Researcher: A loop phenylalanine, flanked by basic residues, marks this site on the target, a peroxiredoxin family protein.

The target sequence is: MAETIVICKEGTVNSYLSALIIAANSKKGGEDIAVVFVQEGLAALVDKKFRYDPGLESYAADIEKNAAEMGVPSDPLELIKMASSAGVPLYACHAWMKLLGGKPPRFDVPEGLQKLELPDFLKELSSAKKVITL

The starting minibinder, of 69 residues, is: GKKKKYEVEFRYYDLKDGSIYAVLRITEYDEDEKYPPYYIKSSKGKPTPKKLKKIFKKFKKEAKKIINN

In silico complex, binder last:
Amino acid sequence: MAETIVICKEGTVNSYLSALIIAANSKKGGEDIAVVFVQEGLAALVDKKFRYDPGLESYAADIEKNAAEMGVPSDPLELIKMASSAGVPLYACHAWMKLLGGKPPRFDVPEGLQKLELPDFLKELSSAKKVITL
Amino acid sequence: GKKKKYEVEFRYYDLKDGSIYAVLRITEYDEDEKYPPYYIKSSKGKPTPKKLKKIFKKFKKEAKKIINN
């Protein structure tokens, strides 16, 4: 059970950077925090295809270099590994996995994520002190 | 008409600590896509000839898998 839940719903590199940097650093600071991937945030990890929000695409090179200077990968799959290594529980919403197709390979839980069943997700949401959507 | 086009981009960033951050981006274009999605791979390491050659070889292999699938 986490006191703070980050819902990552957008499948953009900028959203993964924000969600996973916040979660990993909060976990290192002793926070009880978890991340749940839904909608495009899950779909992009399944498809392994990403993009920046259009308004940030011209900043992509700067973001990549500056994130790396901070020790943070800008590759979303590497960001998942970073957050997992920091001890952050990372979940794939099982209801959204079903909505996205329900068959291998499209239905395989993305590496580094755990399946989260809808009843458990609802319990987590009603118990959390903070819910942040990115 | 309906064939996908790929753009392969290989970038290096020289970091202040003397290491490099290398990025492979493979953009997949459909005819109507204004903001096409891309596959991404990255690696961080020392900027030695051996390490750079290994990264390039790995990235070239990954790009072939994606384009030829």

Modeller: Every structure and binding change here is a computed prediction rather than an observation.

Researcher: The first step is P37S/I40F. Binder Pro37 touches target Lys49, and binder Ile40 touches target Phe50 and Asp75. Is binding predicted to strengthen or weaken?

Modeller: To strengthen, making this the running best. Ser37 keeps its contact, while Phe40 also reaches target Val13 and Pro76. The ring probably fills this largely nonpolar patch better, though neither mutation is tested alone.

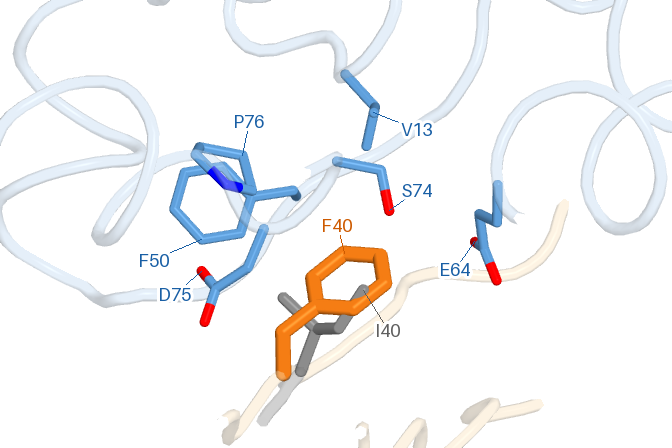
I40F near target Val13, Phe50 and Pro76, with the old side chain gray, the new orange and target residues blue. These views use one predicted model apiece and draw its polar contacts as dashes; a bond that most other predictions lack is treated as absent in the text.

Researcher: In Y13F/Y35M, binder Tyr13 starts against target Lys65 and Ala68, and Tyr35 against target Pro54. Is the predicted effect enhancing, neutral or detrimental?

Modeller: Detrimental, so both are dropped. Phe13 keeps its partners and Met35 adds target Arg51 and Glu57, so contacts don't explain the loss.

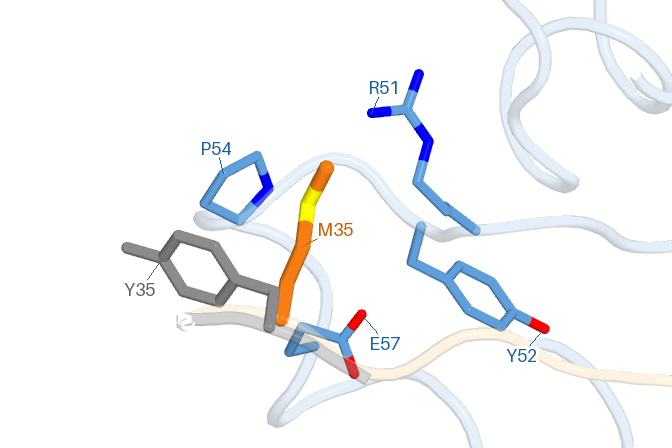
Y35M near target Arg51, Pro54 and Glu57.

Researcher: Y21M replaces a tyrosine touching target Ala68 and Pro73 and hydrogen-bonding to the target backbone at Ser74 and Asp75. True or false: predicted binding falls below the running best.

Modeller: False; it improves, and Met21 stays. It keeps the packing without the hydrogen bonds, while binder Phe40 and Ser42 gain target Glu64 and Glu78, respectively. The interface may settle differently.

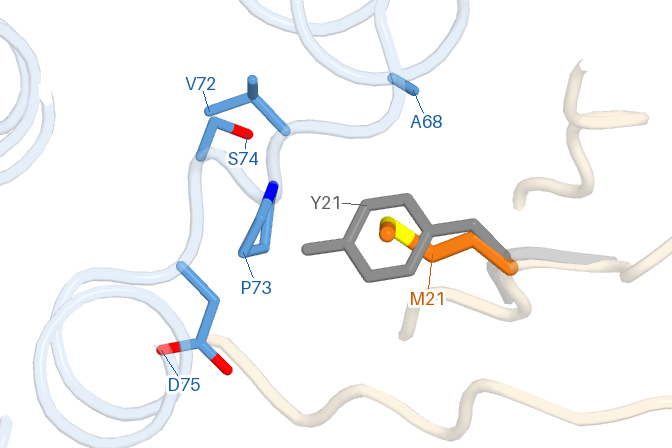
Y21M near target Ala68 and Pro73.

Researcher: Y39F alters a ring resting on target Lys49. True or false: this costs predicted binding.

Modeller: False; binding is retained, though the running best stands. Phe39 makes the same contact, suggesting the hydroxyl is dispensable.

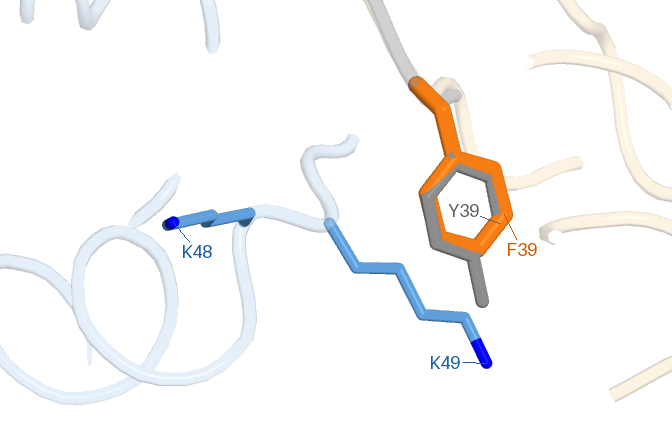
Y39F near target Lys48 and Lys49.

Researcher: S37E replaces the serine against target Lys49. Stronger or weaker?

Modeller: Predicted weaker, so Ser37 stays. Glu37 forms a salt bridge with that lysine and touches target Arg51, apparent gains that leave the decline unexplained.

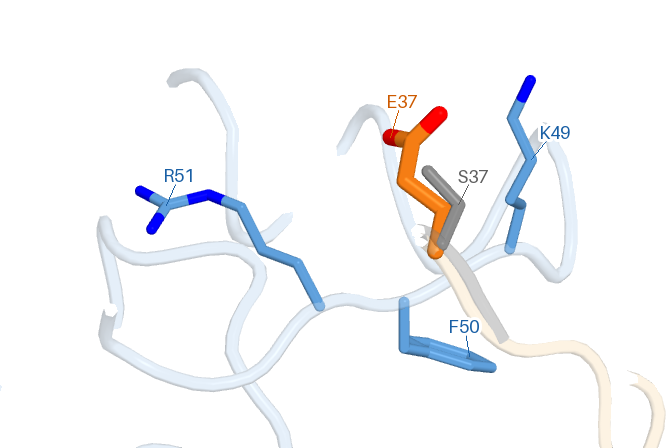
S37E near target Lys49 and Arg51.

Researcher: How would you classify M21Y/Y39F/K44L? The methionine touches target Ala68 and Pro73, the tyrosine meets target Lys49, and the lysine grazes target Gly71.

Modeller: As enhancing predicted affinity; all three carry forward. Tyr21 regains its hydrogen bonds, Phe39 adds target Lys48, and Leu44 settles against target Gly71. Leucine plausibly helps, since earlier single mutations favor neither Tyr21 nor Phe39, but its effect isn't isolated.

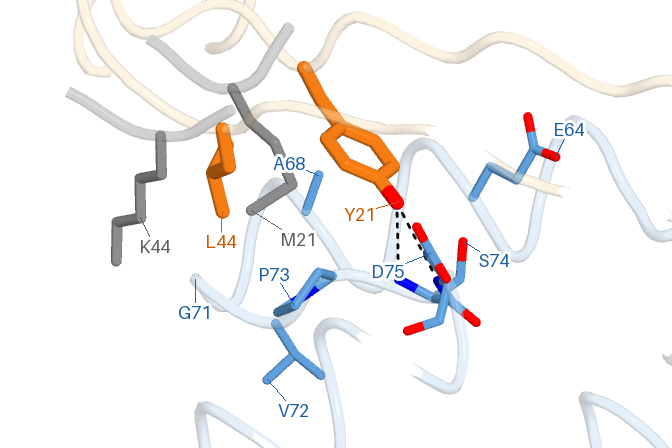
M21Y and K44L near target Gly71, Pro73 and Ser74.

Researcher: In D14L/E28L/L44K, the aspartate grazes target Glu69, the glutamate pairs with target Lys49, and the leucine covers target Gly71. True or false: the binder no longer binds as well.

Modeller: True; predicted binding is far weaker, and the mutations are discarded. Leu28 loses the salt bridge, Lys44 has no stable contact, and Leu14 remains peripheral. Both lost interactions may matter.

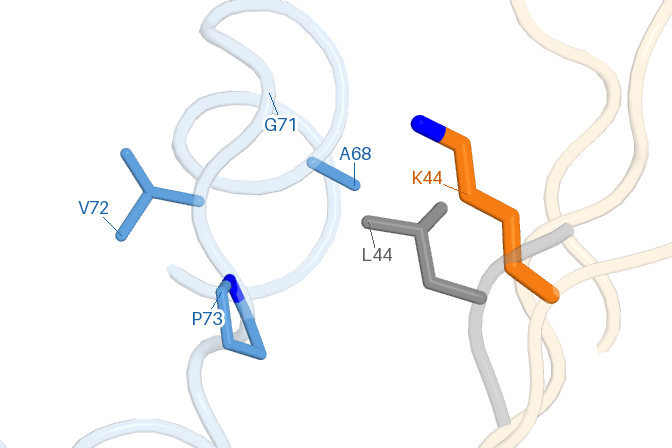
L44K near target Gly71, Val72 and Pro73.

Researcher: Take K16Y/E28W/Y38H. Binder Lys16 has a backbone hydrogen bond with target Glu69, and Glu28 pairs with target Lys49. Binder Tyr38 lies along target Phe50, Arg51, Tyr52 and Glu57, hydrogen-bonding to the first and last. Would this cost binding?

Modeller: Yes, a loss is predicted, so none stays. His38 keeps both hydrogen bonds, but Tyr16 loses its bond and Trp28 offers packing without charge. Those polar losses may be responsible.

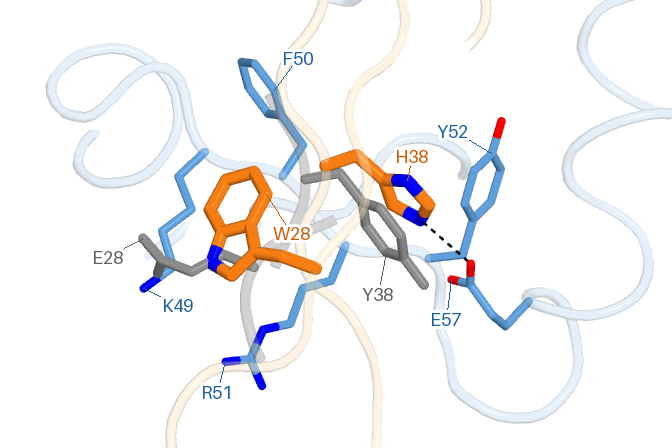
Y38H and E28W near target Lys49, Phe50 and Glu57.

Researcher: V23S/S37I/F40Y replaces a valine skimming target Glu64, the serine on target Lys49, and the ring in the nonpolar patch. Does predicted binding strengthen or weaken?

Modeller: It weakens, and the running best stands. Ser23 disengages, Ile37 adds target Arg51, and Tyr40 hydrogen-bonds to target Glu64 as binder Tyr13 lets go. The new bond may merely displace another.

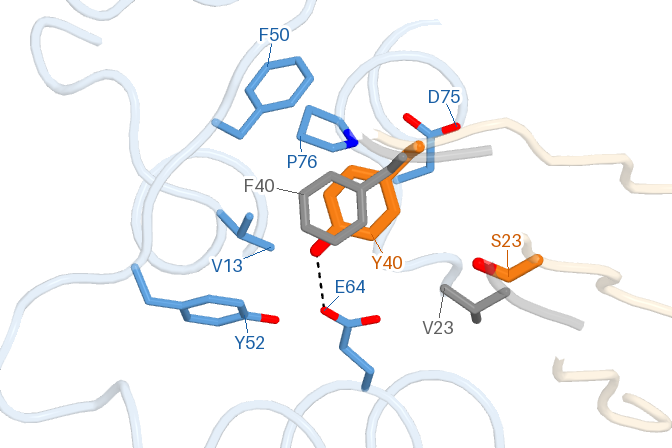
F40Y and V23S near target Phe50 and Glu64.

Researcher: In R25A/Y29F, the arginine brushes target Tyr52, Glu57 and Ala60, and the tyrosine has no lasting contact. Enhancing, neutral or detrimental?

Modeller: Neutral in the prediction, so neither is kept. Neither replacement engages the target, suggesting these positions contribute little directly.

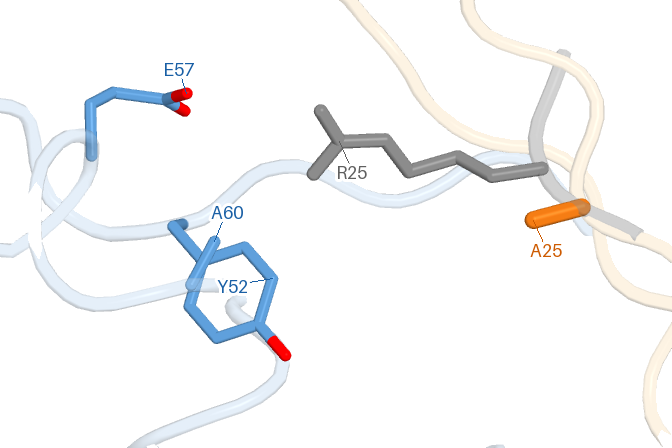
R25A near target Tyr52, Glu57 and Ala60.

Researcher: Y21L/R25E/F40L changes that arginine, the tyrosine bonded to the target backbone, and the ring against target Phe50. True or false: predicted binding falls short of the running best.

Modeller: True, so all are dropped. Leu21 loses the hydrogen bonds, Leu40 scarcely reaches the patch, and Glu25 approaches target Glu64. Poorer filling and charge repulsion could both contribute.

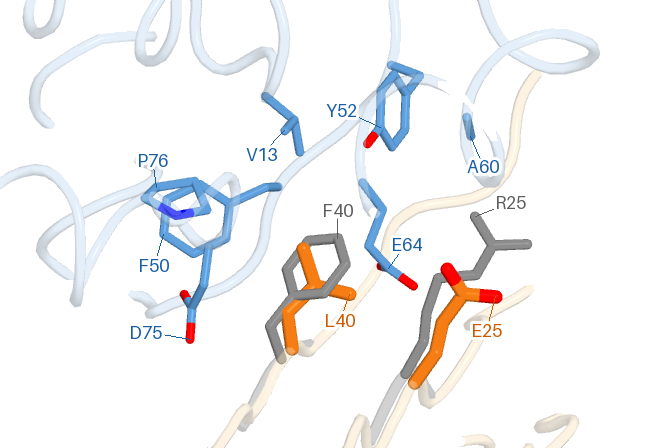
F40L and R25E near target Val13, Phe50 and Glu64.

Researcher: F40D/S42T replaces the same ring on target Phe50 and a serine hydrogen-bonded to target Asp75. True or false: this costs binding.

Modeller: True; the predicted loss is large, and neither stays. Asp40 trades packing for a negative charge near target Glu64, probably an unfavorable exchange. Thr42 touches target Asp75 without the hydrogen bonds.

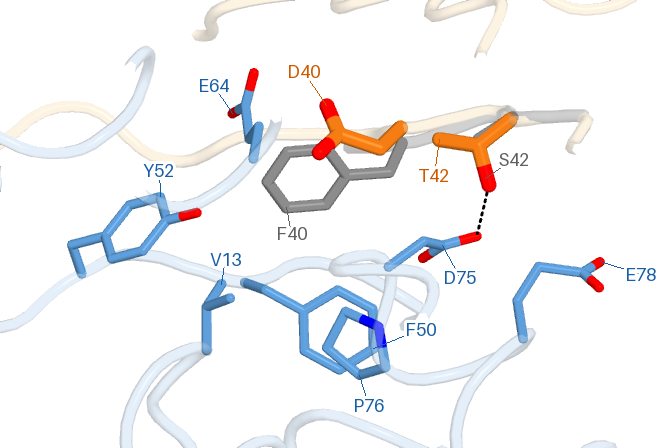
F40D and S42T near target Phe50, Glu64 and Asp75.

Researcher: K51E changes a binder helix residue lacking stable target contact. Stronger or weaker?

Modeller: Neither; predicted binding is about the same, and the lysine stays. The glutamate doesn't engage the target either, which probably explains the tolerance.

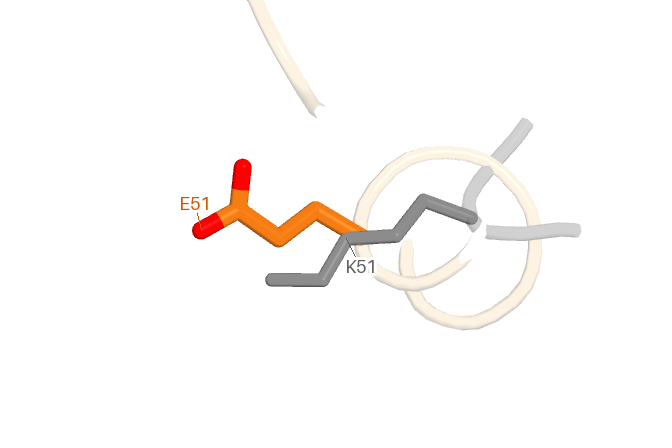
K51E, with no target residue close enough to draw.

Researcher: In Y13R/Y38H, binder Tyr13 hydrogen-bonds to target Glu64 and touches target Lys65, while Tyr38 lies along the target's Phe50 loop and Glu57. How would you classify it?

Modeller: Strongly detrimental to predicted affinity, so both tyrosines stay. Arg13 touches target Lys65 and Ala68 but loses the hydrogen bond, His38 packs less widely, and binder Arg11 loses its salt bridge to target Glu64. Weakening both regions may explain it.

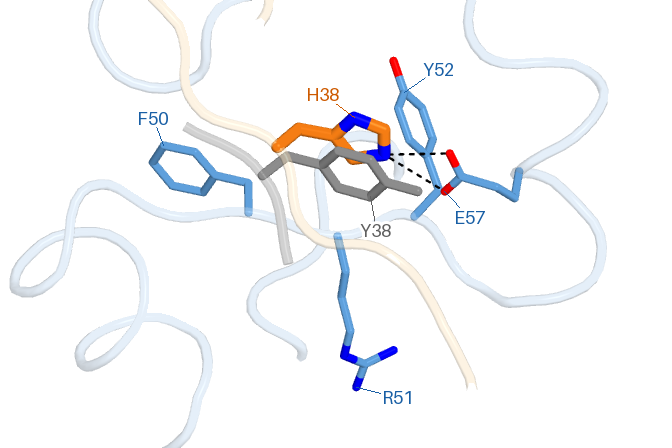
Y38H near target Phe50, Arg51, Tyr52 and Glu57.

Researcher: Y21L/F40E replaces the rings against target Pro73 and Phe50, respectively. True or false: the binder no longer binds as well.

Modeller: True; predicted binding is far poorer, and both are discarded. The binder cannot be placed reliably, so new contacts are unknown. Glutamate plausibly suits a nonpolar patch bordered by acids poorly.

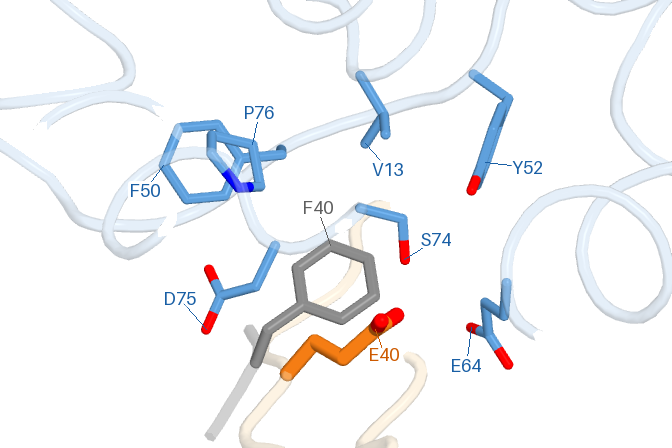
F40E with target Phe50, Glu64 and Asp75.

Researcher: K4R/K41E changes one lysine near target Lys49 and another grazing target Asp75. Would this cost predicted binding?

Modeller: Yes, so both lysines stay. Arg4 makes no stable contact, Glu41 skims target Asp75, and binder Ser42 loses its backbone hydrogen bond there. The neighboring acids may repel.

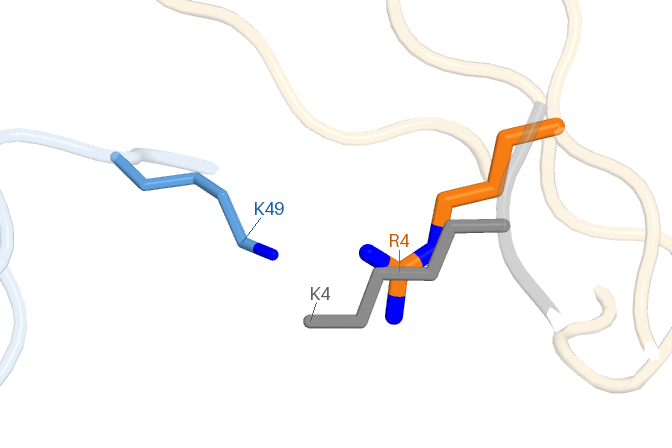
K4R near target Lys49.

Researcher: K4R/L15A/F40V changes the lysine near target Lys49, a leucine on target Ala68 and Glu69, and the ring on target Phe50. Stronger or weaker?

Modeller: Predicted much weaker, leaving the running best unchanged. No trustworthy arrangement emerges. Shrinking two hydrophobic side chains may remove needed packing, though no single mutation can be blamed.

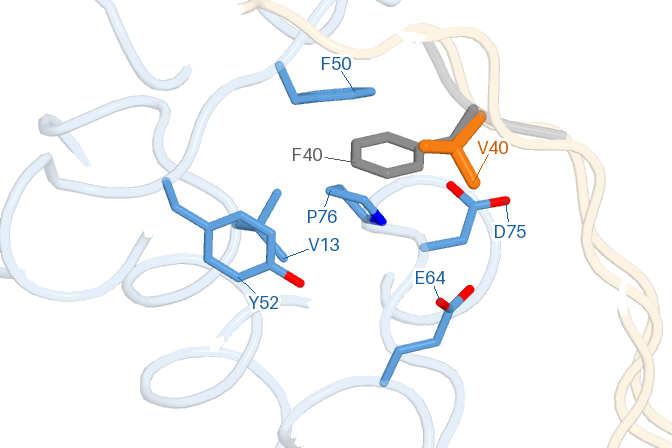
F40V with target Val13, Phe50 and Pro76.

Researcher: Y12K/R25A replaces a tyrosine without lasting contact and the arginine brushing target Tyr52, Glu57 and Ala60. Enhancing, neutral or detrimental?

Modeller: Enhancing, by prediction, and both are kept. Neither new residue engages the target, but binder Tyr21 and Val23 now rest against target Glu64, and Leu44 adds target Val72. The benefit seems indirect and cannot be assigned to either mutation.

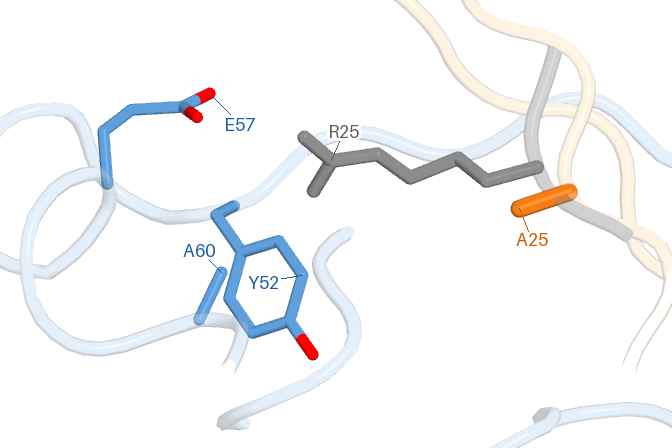
R25A near target Tyr52, Glu57 and Ala60.

Researcher: Which design is best overall?

Modeller: That one, carrying Y12K/R25A/P37S/Y39F/I40F/K44L. It has a confidently modelled interface and is predicted to bind far better than the start.

Its sequence is: GKKKKYEVEFRKYDLKDGSIYAVLAITEYDEDEKYPSYFFKSSLGKPTPKKLKKIFKKFKKEAKKIINN

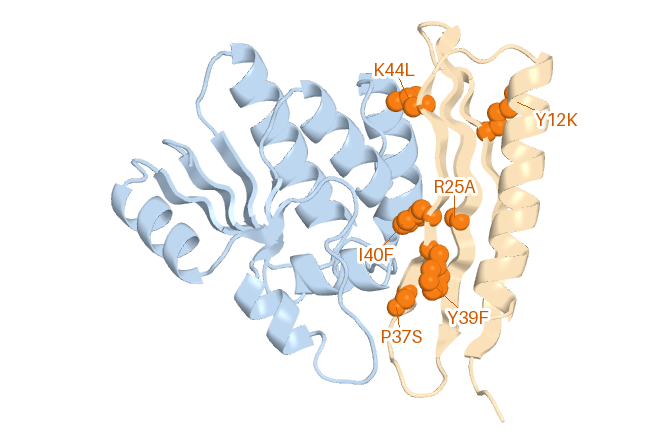
The final complex, with the target pale blue, the binder pale orange and side chains differing from the start as orange spheres.

Researcher: What does this target want from a binder?

Modeller: The predictions favor phenylalanine at binder position 40, against target Val13, Phe50 and Pro76. On the same strand, they favor Tyr38 pairing backbones with target Phe50, Ser42 hydrogen-bonding to target Asp75, a small serine at 37, either phenylalanine or tyrosine at 39, and Leu44 on the target's Gly71 loop.

Binder Tyr13, Leu15 and Tyr21 cover the target helix from Glu64 to Glu69, with methionine also suiting position 21. Binder Arg11 and Glu28 supply opposite charges to target Glu64 and Lys49.

The predictions disfavor glutamate at 37 and variants that shrink or charge position 40, put acids beside target Glu64 or Asp75, or remove the salt bridge at 28, though most of that evidence comes from combined mutations.